Shaping a minibinder against an HNH endonuclease

The surface covered by this minibinder lies on an HNH endonuclease from Bacillales, represented by a sequence that may be a single domain. It is largely helical, with exposed leucines and valines bordered by polar side chains and loops.

Target sequence: MSNLTKETFTKCINLLKQVAKQNELSELVISSKDVHKLVGGYPGKDHRMPVCCDAMYDAMSDKDEILEKPPKDKGASLKIKYYL

Starting binder: DLESDIEALKKVLEKFAGEKGEEALEILINLFKLLKDYVKESNISKVIRELIRFALELVKDEDEDIDEEEKERIVEELKPSAKKVFKALREEQ

Folding the sequences together gives this model.
């Protein structure tokens, strides 16, 4: 997929945070699997899951929490709670 | 019903996105499923507008330049069918 860049994953994460905040949620819990499926190319042989995870880690602030960490740090089971 | 609502949305998406309409549909359905329980009733139209714009931006060719007025017209035509799908997904549980 031509748009499997860190920028695209970051845009998706920011959209989800924005929507959640607009609807008065104080937190958003999302997984790397959810984010990658939304952007596209997952599941698939040419996925960019490590890049997706990098975007999710980079989107964290100090108060955010890693709820599930995949065995190799960058995998489909990464789950982060973002405080809004 | 959900299947007929999805087919209606698909047809409108294909009108504007051509062959990429099915890809845009898949993106929207996944967004709806993820967000359906978070969106307040009073915000549904506003949120759906944002999701449609994101999905269309994601599938467009890099060299396409659609002005904001044209984007808004496309969004307004898609909104009714998208809302039906979104609400149907919420009711399905």
């Amino acid at each position: 997929m031509s748009n499997l860049t860190k920028e695209t994953f970051t845009k998706c994460i920011n959209l989800l945070k924005q929507v959640a905040k607009q609807n008065e949620l104080s937190e958003l819990v999302i997984s790397s699997k959810d984010v990658h499926k939304l952007v596209g190319g997952y599941p698939g042989k040419d996925h960019r899951m490590p890049v997706c995870c990098d975007a999710m880690y980079d989107a964290m602030s100090d108060k955010d929490e890693i709820l599930e960490k995949p065995p190799k740090d960058k995998g489909a089971s990464l789950k982060i709670k973002y405080y809004l | 019903d959900l299947e007929s609502d999805i087919e209606a949305l698909k047809k409108v998406l294909e009108k504007f996105a051509g062959e990429k309409g099915e890809e845009a549909l898949e993106i929207l359905i996944n967004l709806f499923k993820l967000l359906k329980d978070y969106v307040k009733e009073s915000n549904i139209s506003k949120v759906i507008r944002e999701l449609i714009r994101f999905a269309l931006e994601l599938v467009k060719d890099e060299d396409e330049d659609i002005d904001e007025e044209e984007k808004e017209r496309i969004v307004e035509e898609l909104k009714p069918s998208a809302k039906k799908v979104f609400k149907a997904l919420r009711e399905e549980q």

At the outset, Leu31, Leu34 and Leu35 in the binder's second helix and Val47, Leu51 and Phe54 in its third covered a hydrophobic patch that included target Leu15, Leu16, Val19 and Leu38. Binder Lys40, Asn43 and Glu50 made polar contacts along an edge formed by target Gln18, Gln22, Asn23 and Glu24.

Structures and effects alike were computed, not measured, with each effect coming from a comparison of predicted interfaces. Every step applied its changes to the parent sequence, meaning the best binder so far.

Step 1. The combination of E50A, L58F and E62Q was computed to be unfavorable. In the binder's third helix, Glu50 had hydrogen-bonded to target Gln18 and Gln22, which an alanine side chain cannot do. Binder Phe58 packed against target Asn3, Thr8 and Val39 but lacked the backbone hydrogen bond from Leu58 to Asn3. Loop position 62 stayed off the interface. The lost bonds may have outweighed the added packing.

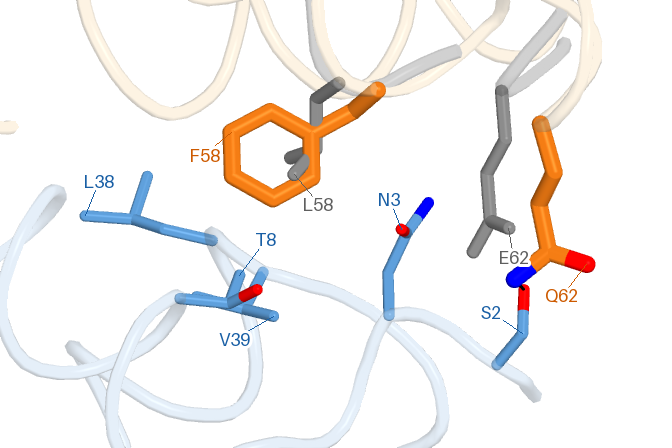
Binder changes L58F and E62Q with target Asn3, Thr8 and Val39, showing old side chains in gray, new ones in orange and target residues in blue. These views use one predicted model apiece and draw its polar contacts as dashes; a bond that most other predictions lack is treated as absent in the text.

Step 2. For I27R, V39T and F54A, the predicted effect was strongly negative. Binder Phe54 had spread its ring across target Lys11, Cys12 and Leu15, whereas alanine reached only Leu15. Binder Leu51 and Glu50 also lost contacts. Binder Arg27 gained a hydrogen bond to the backbone of target Leu38, and Thr39 still met target Asn23, leaving the missing ring as the likeliest cause.

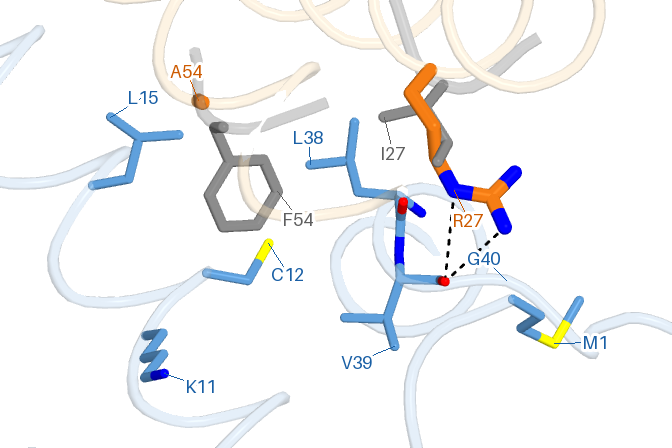
Binder changes F54A and I27R with target Lys11, Cys12, Leu15 and Leu38.

Step 3. Together, K40M, N43D and V47A were expected to hurt badly. The variant could not be placed reliably on the target. In the parent, binder Lys40 formed a salt bridge with target Glu24, Asn43 hydrogen-bonded to target Gln22 and Asn23, and Val47 rested on target Val19. Removing a positive charge, a hydrogen-bond donor and hydrophobic bulk at once left several possible explanations.

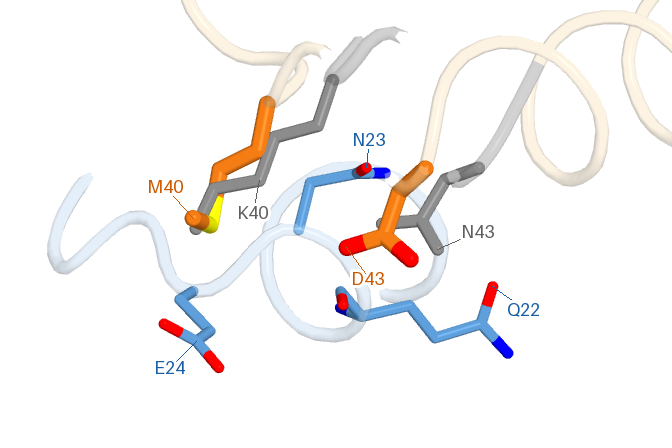
Binder changes K40M and N43D with target Gln22, Asn23 and Glu24.

Step 4. A variant carrying L34I, L35R and K40Y underperformed severely in silico. Its position on the target was too uncertain for contacts to be read. Both binder leucines had packed against target Leu16, and Leu35 also against Val19, a setting that probably suits a charged arginine poorly. Tyrosine at binder position 40 also could not supply the salt bridge to target Glu24.

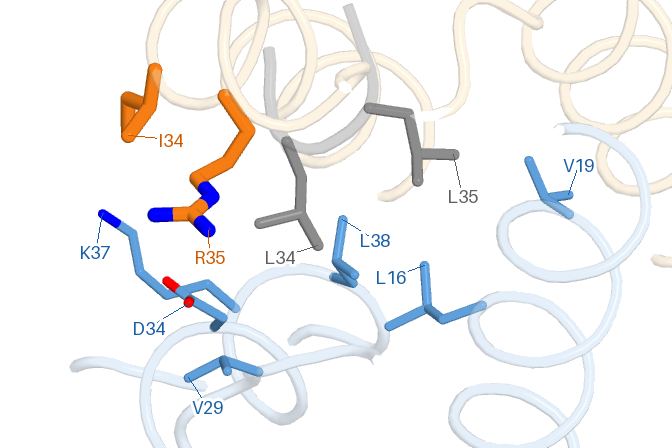
Binder changes L34I and L35R, overlaid on the parent's pose, with target Leu16, Val19 and Asp34.

Step 5. V39F, K46L and E50V were computed to be highly unfavorable. Again, no dependable binding arrangement emerged. Binder Val39 had sat in a loop against target Asn23, where a phenyl ring might be hard to fit, and valine at position 50 could not hydrogen-bond to the target glutamines. Binder Lys46 had only grazed target Gln22.

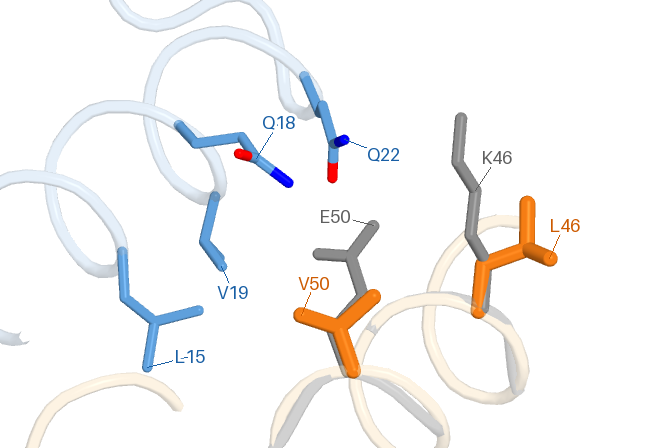
Binder changes E50V and K46L, overlaid on the parent's pose, with target Gln18, Val19 and Gln22.

Step 6. The predicted effect of N43D, K46L and E50Q was sharply negative. Binder Asp43 still lay against target Asn23 but lost the hydrogen bonds to that residue and to the Gln22 backbone. Unlike asparagine, a charged aspartate has no side-chain hydrogen to donate to a backbone carbonyl. Binder Gln50 kept a bond to target Gln22 only, Leu46 made no lasting contact, and Leu51 slipped off target Leu15.

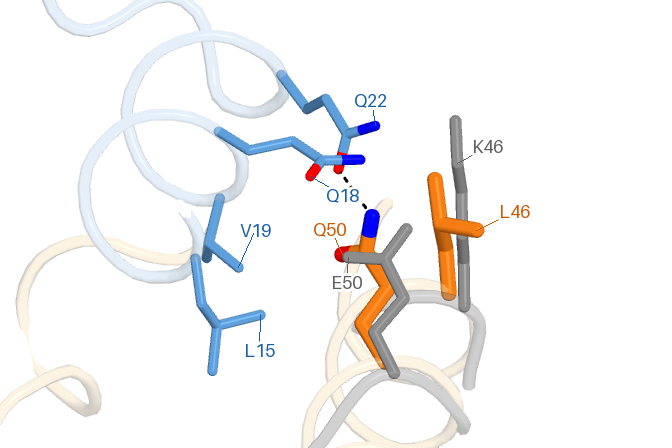
Binder changes E50Q and K46L with target Gln18 and Gln22.

Step 7. L31Y, L58A and E62L were expected to hurt considerably. Binder Tyr31 actually reached further than leucine had, adding target Leu15 and Leu16 to its contact with Leu38. Binder Ala58, however, gave up target Asn3 and Val39 and touched Met1 instead, while Leu62 remained uninvolved. The smaller side chain at 58 or an awkward fit of the tyrosine could explain the result.

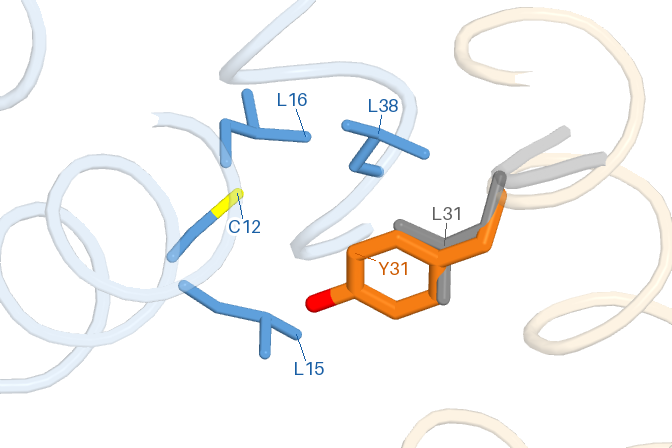
Binder change L31Y with target Leu15, Leu16 and Leu38.

Step 8. With N30Y, L34G and Y38V, the binder underperformed in silico. Its new Tyr30 hydrogen-bonded to target Asp34 and packed against Lys37 and Leu38, and binder Val38 retained the contact with target Leu25. Glycine, though, erased the packing of binder position 34 against target Leu16 and Asp34. It also tends to destabilize helices, which may have added to the cost.

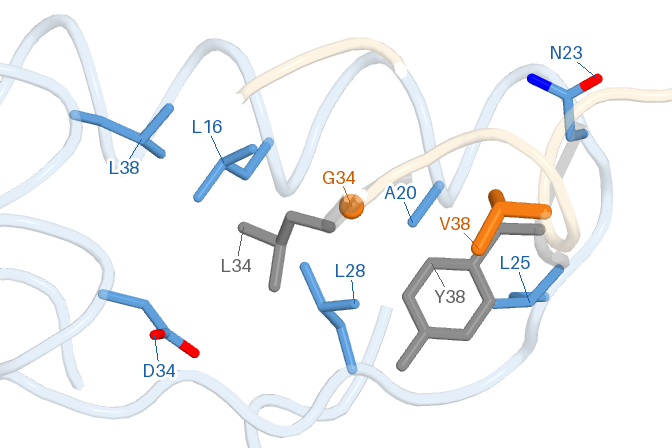
Binder changes Y38V and L34G with target Leu16, Leu25 and Asp34.

Step 9. Y38K, E50Q and L58I were computed to be favorable. Binder Lys38 packed against target Leu25 as tyrosine had, something lysine's long hydrocarbon stem allows. Binder Gln50 held target Gln22 with a neutral amide but dropped the bond to Gln18, and Ile58 only brushed target Met1, Thr8 and Val39. These contacts did not explain the gain. All three changes were carried into the new parent sequence.

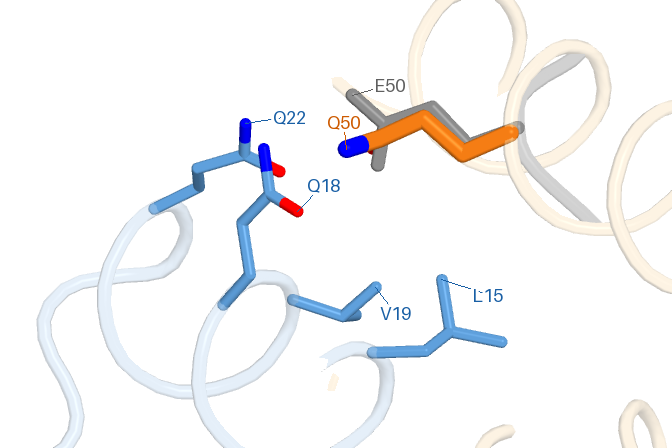
Binder change E50Q with target Gln18 and Gln22.

Step 10. D63R, E76D and A82S had an essentially neutral predicted effect. Binder position 63 lay in a loop and the other two in the fourth helix, and none made steady contact with the target before or after. That probably explains why even a charge reversal mattered so little. The parent was retained.

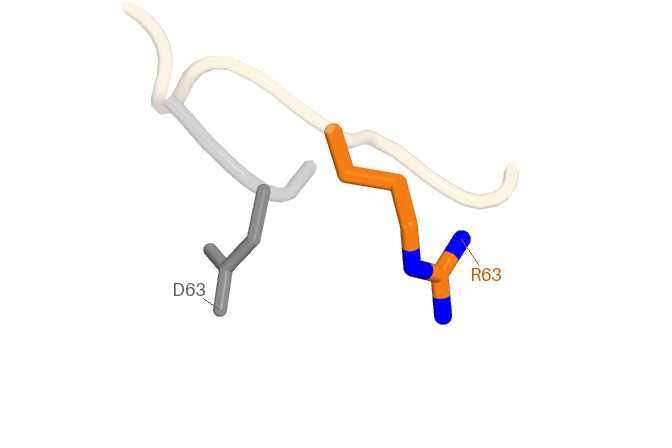
Binder change D63R, with no target residue near enough to be drawn.

Step 11. The set L25H, L34F and E57D outperformed the parent in silico. Binder Leu34 had by now packed only against target Leu16, whereas the broader phenylalanine covered Leu16, Asp34 and Leu38. Binder Ile58 also settled against target Thr8. Neither His25 nor Asp57 of the binder held a target contact, so the ring was the most plausible contributor, although it was not tested alone. This variant became the parent sequence.

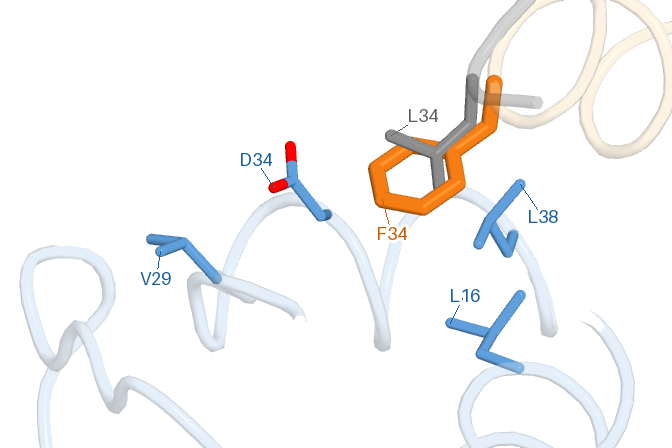
Binder change L34F with target Leu16, Asp34 and Leu38.

Step 12. K46L, D63R and K79L were expected to make little difference. Binder Leu46 skimmed target Gln22 just as lysine had, and positions 63 and 79 stayed clear of the target. Binder Asn43 regained its bond to the backbone of target Gln22, but the parent was kept. With K46L tolerated here and E50Q in step 9, N43D became the leading suspect for step 6.

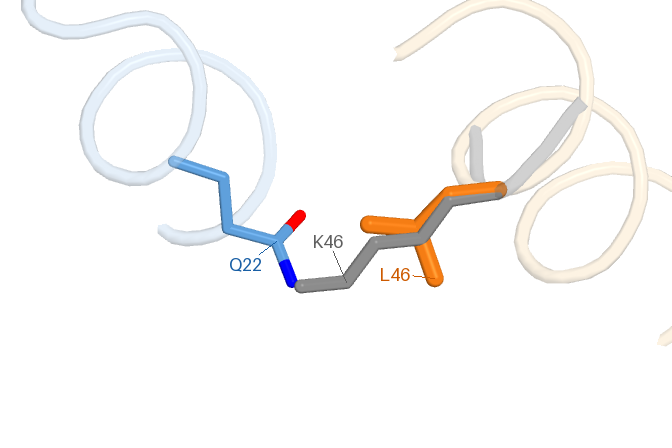
Binder change K46L with target Gln22.

Step 13. L31K, K46Y and I58Y were computed to be very unfavorable. Binder Lys31 hydrogen-bonded to the backbone of target Leu38 but no longer covered Leu15. Binder Tyr58 traded target Thr8 for Asn3, and Tyr46 bonded to target Gln18 and packed against Gln22. The new hydrogen bonds apparently could not offset the altered packing and a charge beside the hydrophobic patch.

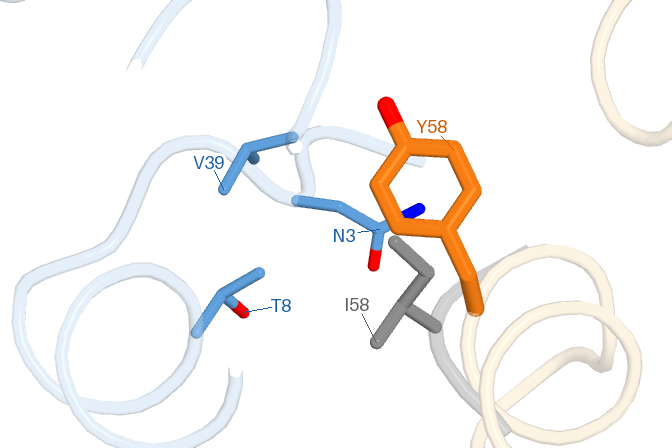
Binder change I58Y with target Asn3, Thr8 and Val39.

Step 14. For L35V, F54V and I58L, the predicted effect was heavily negative. Binder Val35 lost target Leu16 and Val19, Val54 kept only target Leu15, and Leu58 moved from target Thr8 to Cys12. The whole binder shifted, and its residues 31, 34 and 38 lost packing too. The two valines were probably too short to hold the helices in place on the patch.

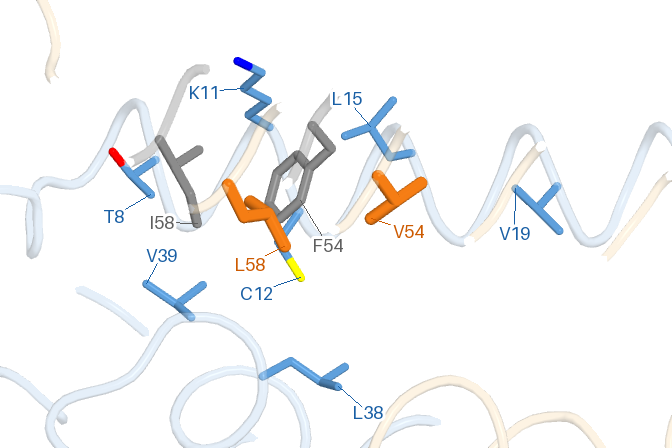
Binder changes I58L and F54V with target Thr8, Lys11, Cys12 and Leu15.

Step 15. F34L, V47T and K60L were expected to hurt. Back as leucine, binder residue 34 kept target Leu16 but released Asp34 and Leu38, which supported the reading of step 11. Binder Thr47 still met target Val19, though it brought a hydroxyl to a nonpolar contact, and Leu60 lost a faint touch with target Asn3.

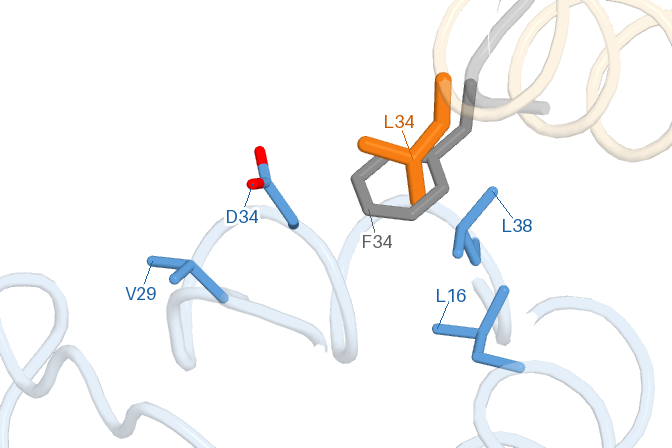
Binder change F34L with target Leu16, Asp34 and Leu38.

Step 16. The variant with L35F, K38R and F54Y underperformed in silico. Binder Phe35 and Arg38 kept the target partners of the residues they replaced, while Tyr54 held target Cys12 and Leu15 but lost Lys11. Binder Leu31 came off target Leu15, and Phe34 exchanged target Asp34 and Leu38 for Leu28. The extra bulk may have disturbed neighbors that already fitted well.

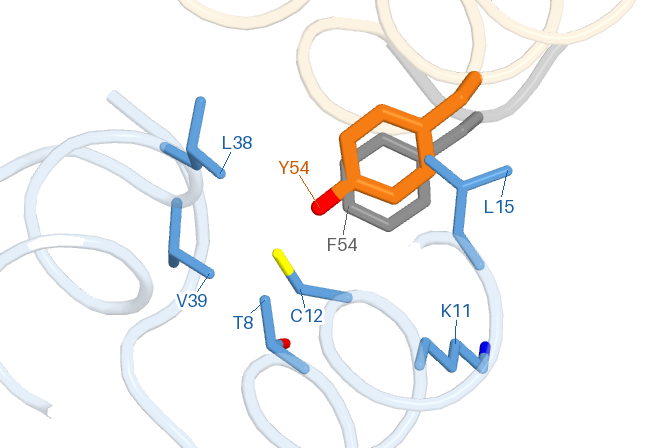
Binder change F54Y with target Lys11, Cys12 and Leu15.

Step 17. N30V, V47A and Q50I were computed to be markedly unfavorable. Binder Ala47 scarcely reached target Val19, and Ile50 replaced the hydrogen bond to target Gln22 with only glancing contacts. Binder Val30 gained packing against target Leu38, but Phe34 lost it. The weakened contacts at both 47 and 50 plausibly contributed.

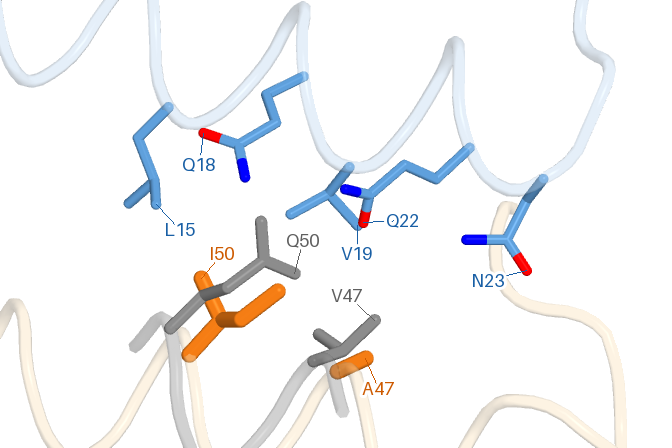
Binder changes Q50I and V47A with target Gln18, Val19 and Gln22.

The best design overall came from step 11 and carried L25H, L34F, Y38K, E50Q, E57D and L58I. It far outperformed the starting binder in silico, and its interface was predicted with confidence.

Final binder: DLESDIEALKKVLEKFAGEKGEEAHEILINLFKFLKDKVKESNISKVIRQLIRFALDIVKDEDEDIDEEEKERIVEELKPSAKKVFKALREEQ

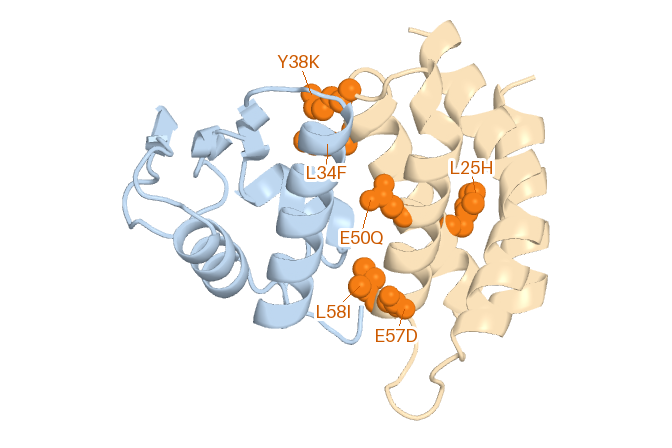
The final complex, with the target in pale blue, the binder in pale orange and side chains that differ from the start as orange spheres.

Because changes always came in groups, preferences at single positions remain inferences. The predictions favor well-fitted hydrophobic side chains over the central patch: binder Leu31 and Leu51 on target Leu15, Leu35 and Val47 on target Val19, Phe34 across target Leu16, Asp34 and Leu38, and Phe54 across target Lys11, Cys12 and Leu15. Toward the margins, the best design placed Ile58 against target Thr8 and Lys38 along target Leu25 and Leu28.

At the polar edge, the predictions favor a positive charge at binder position 40 facing target Glu24, asparagine at 43 bonding to target Asn23, and glutamine at 50 bonding to target Gln22. They argue against shrinking binder residues 34, 35, 47 or 54, placing charges at 31 or 35, and using aspartate at 43 or a nonpolar residue at 50. Extra bulk appeared useful at 34, but variants with new rings at 31, 35, 39 or 58 all fell behind their parents in silico.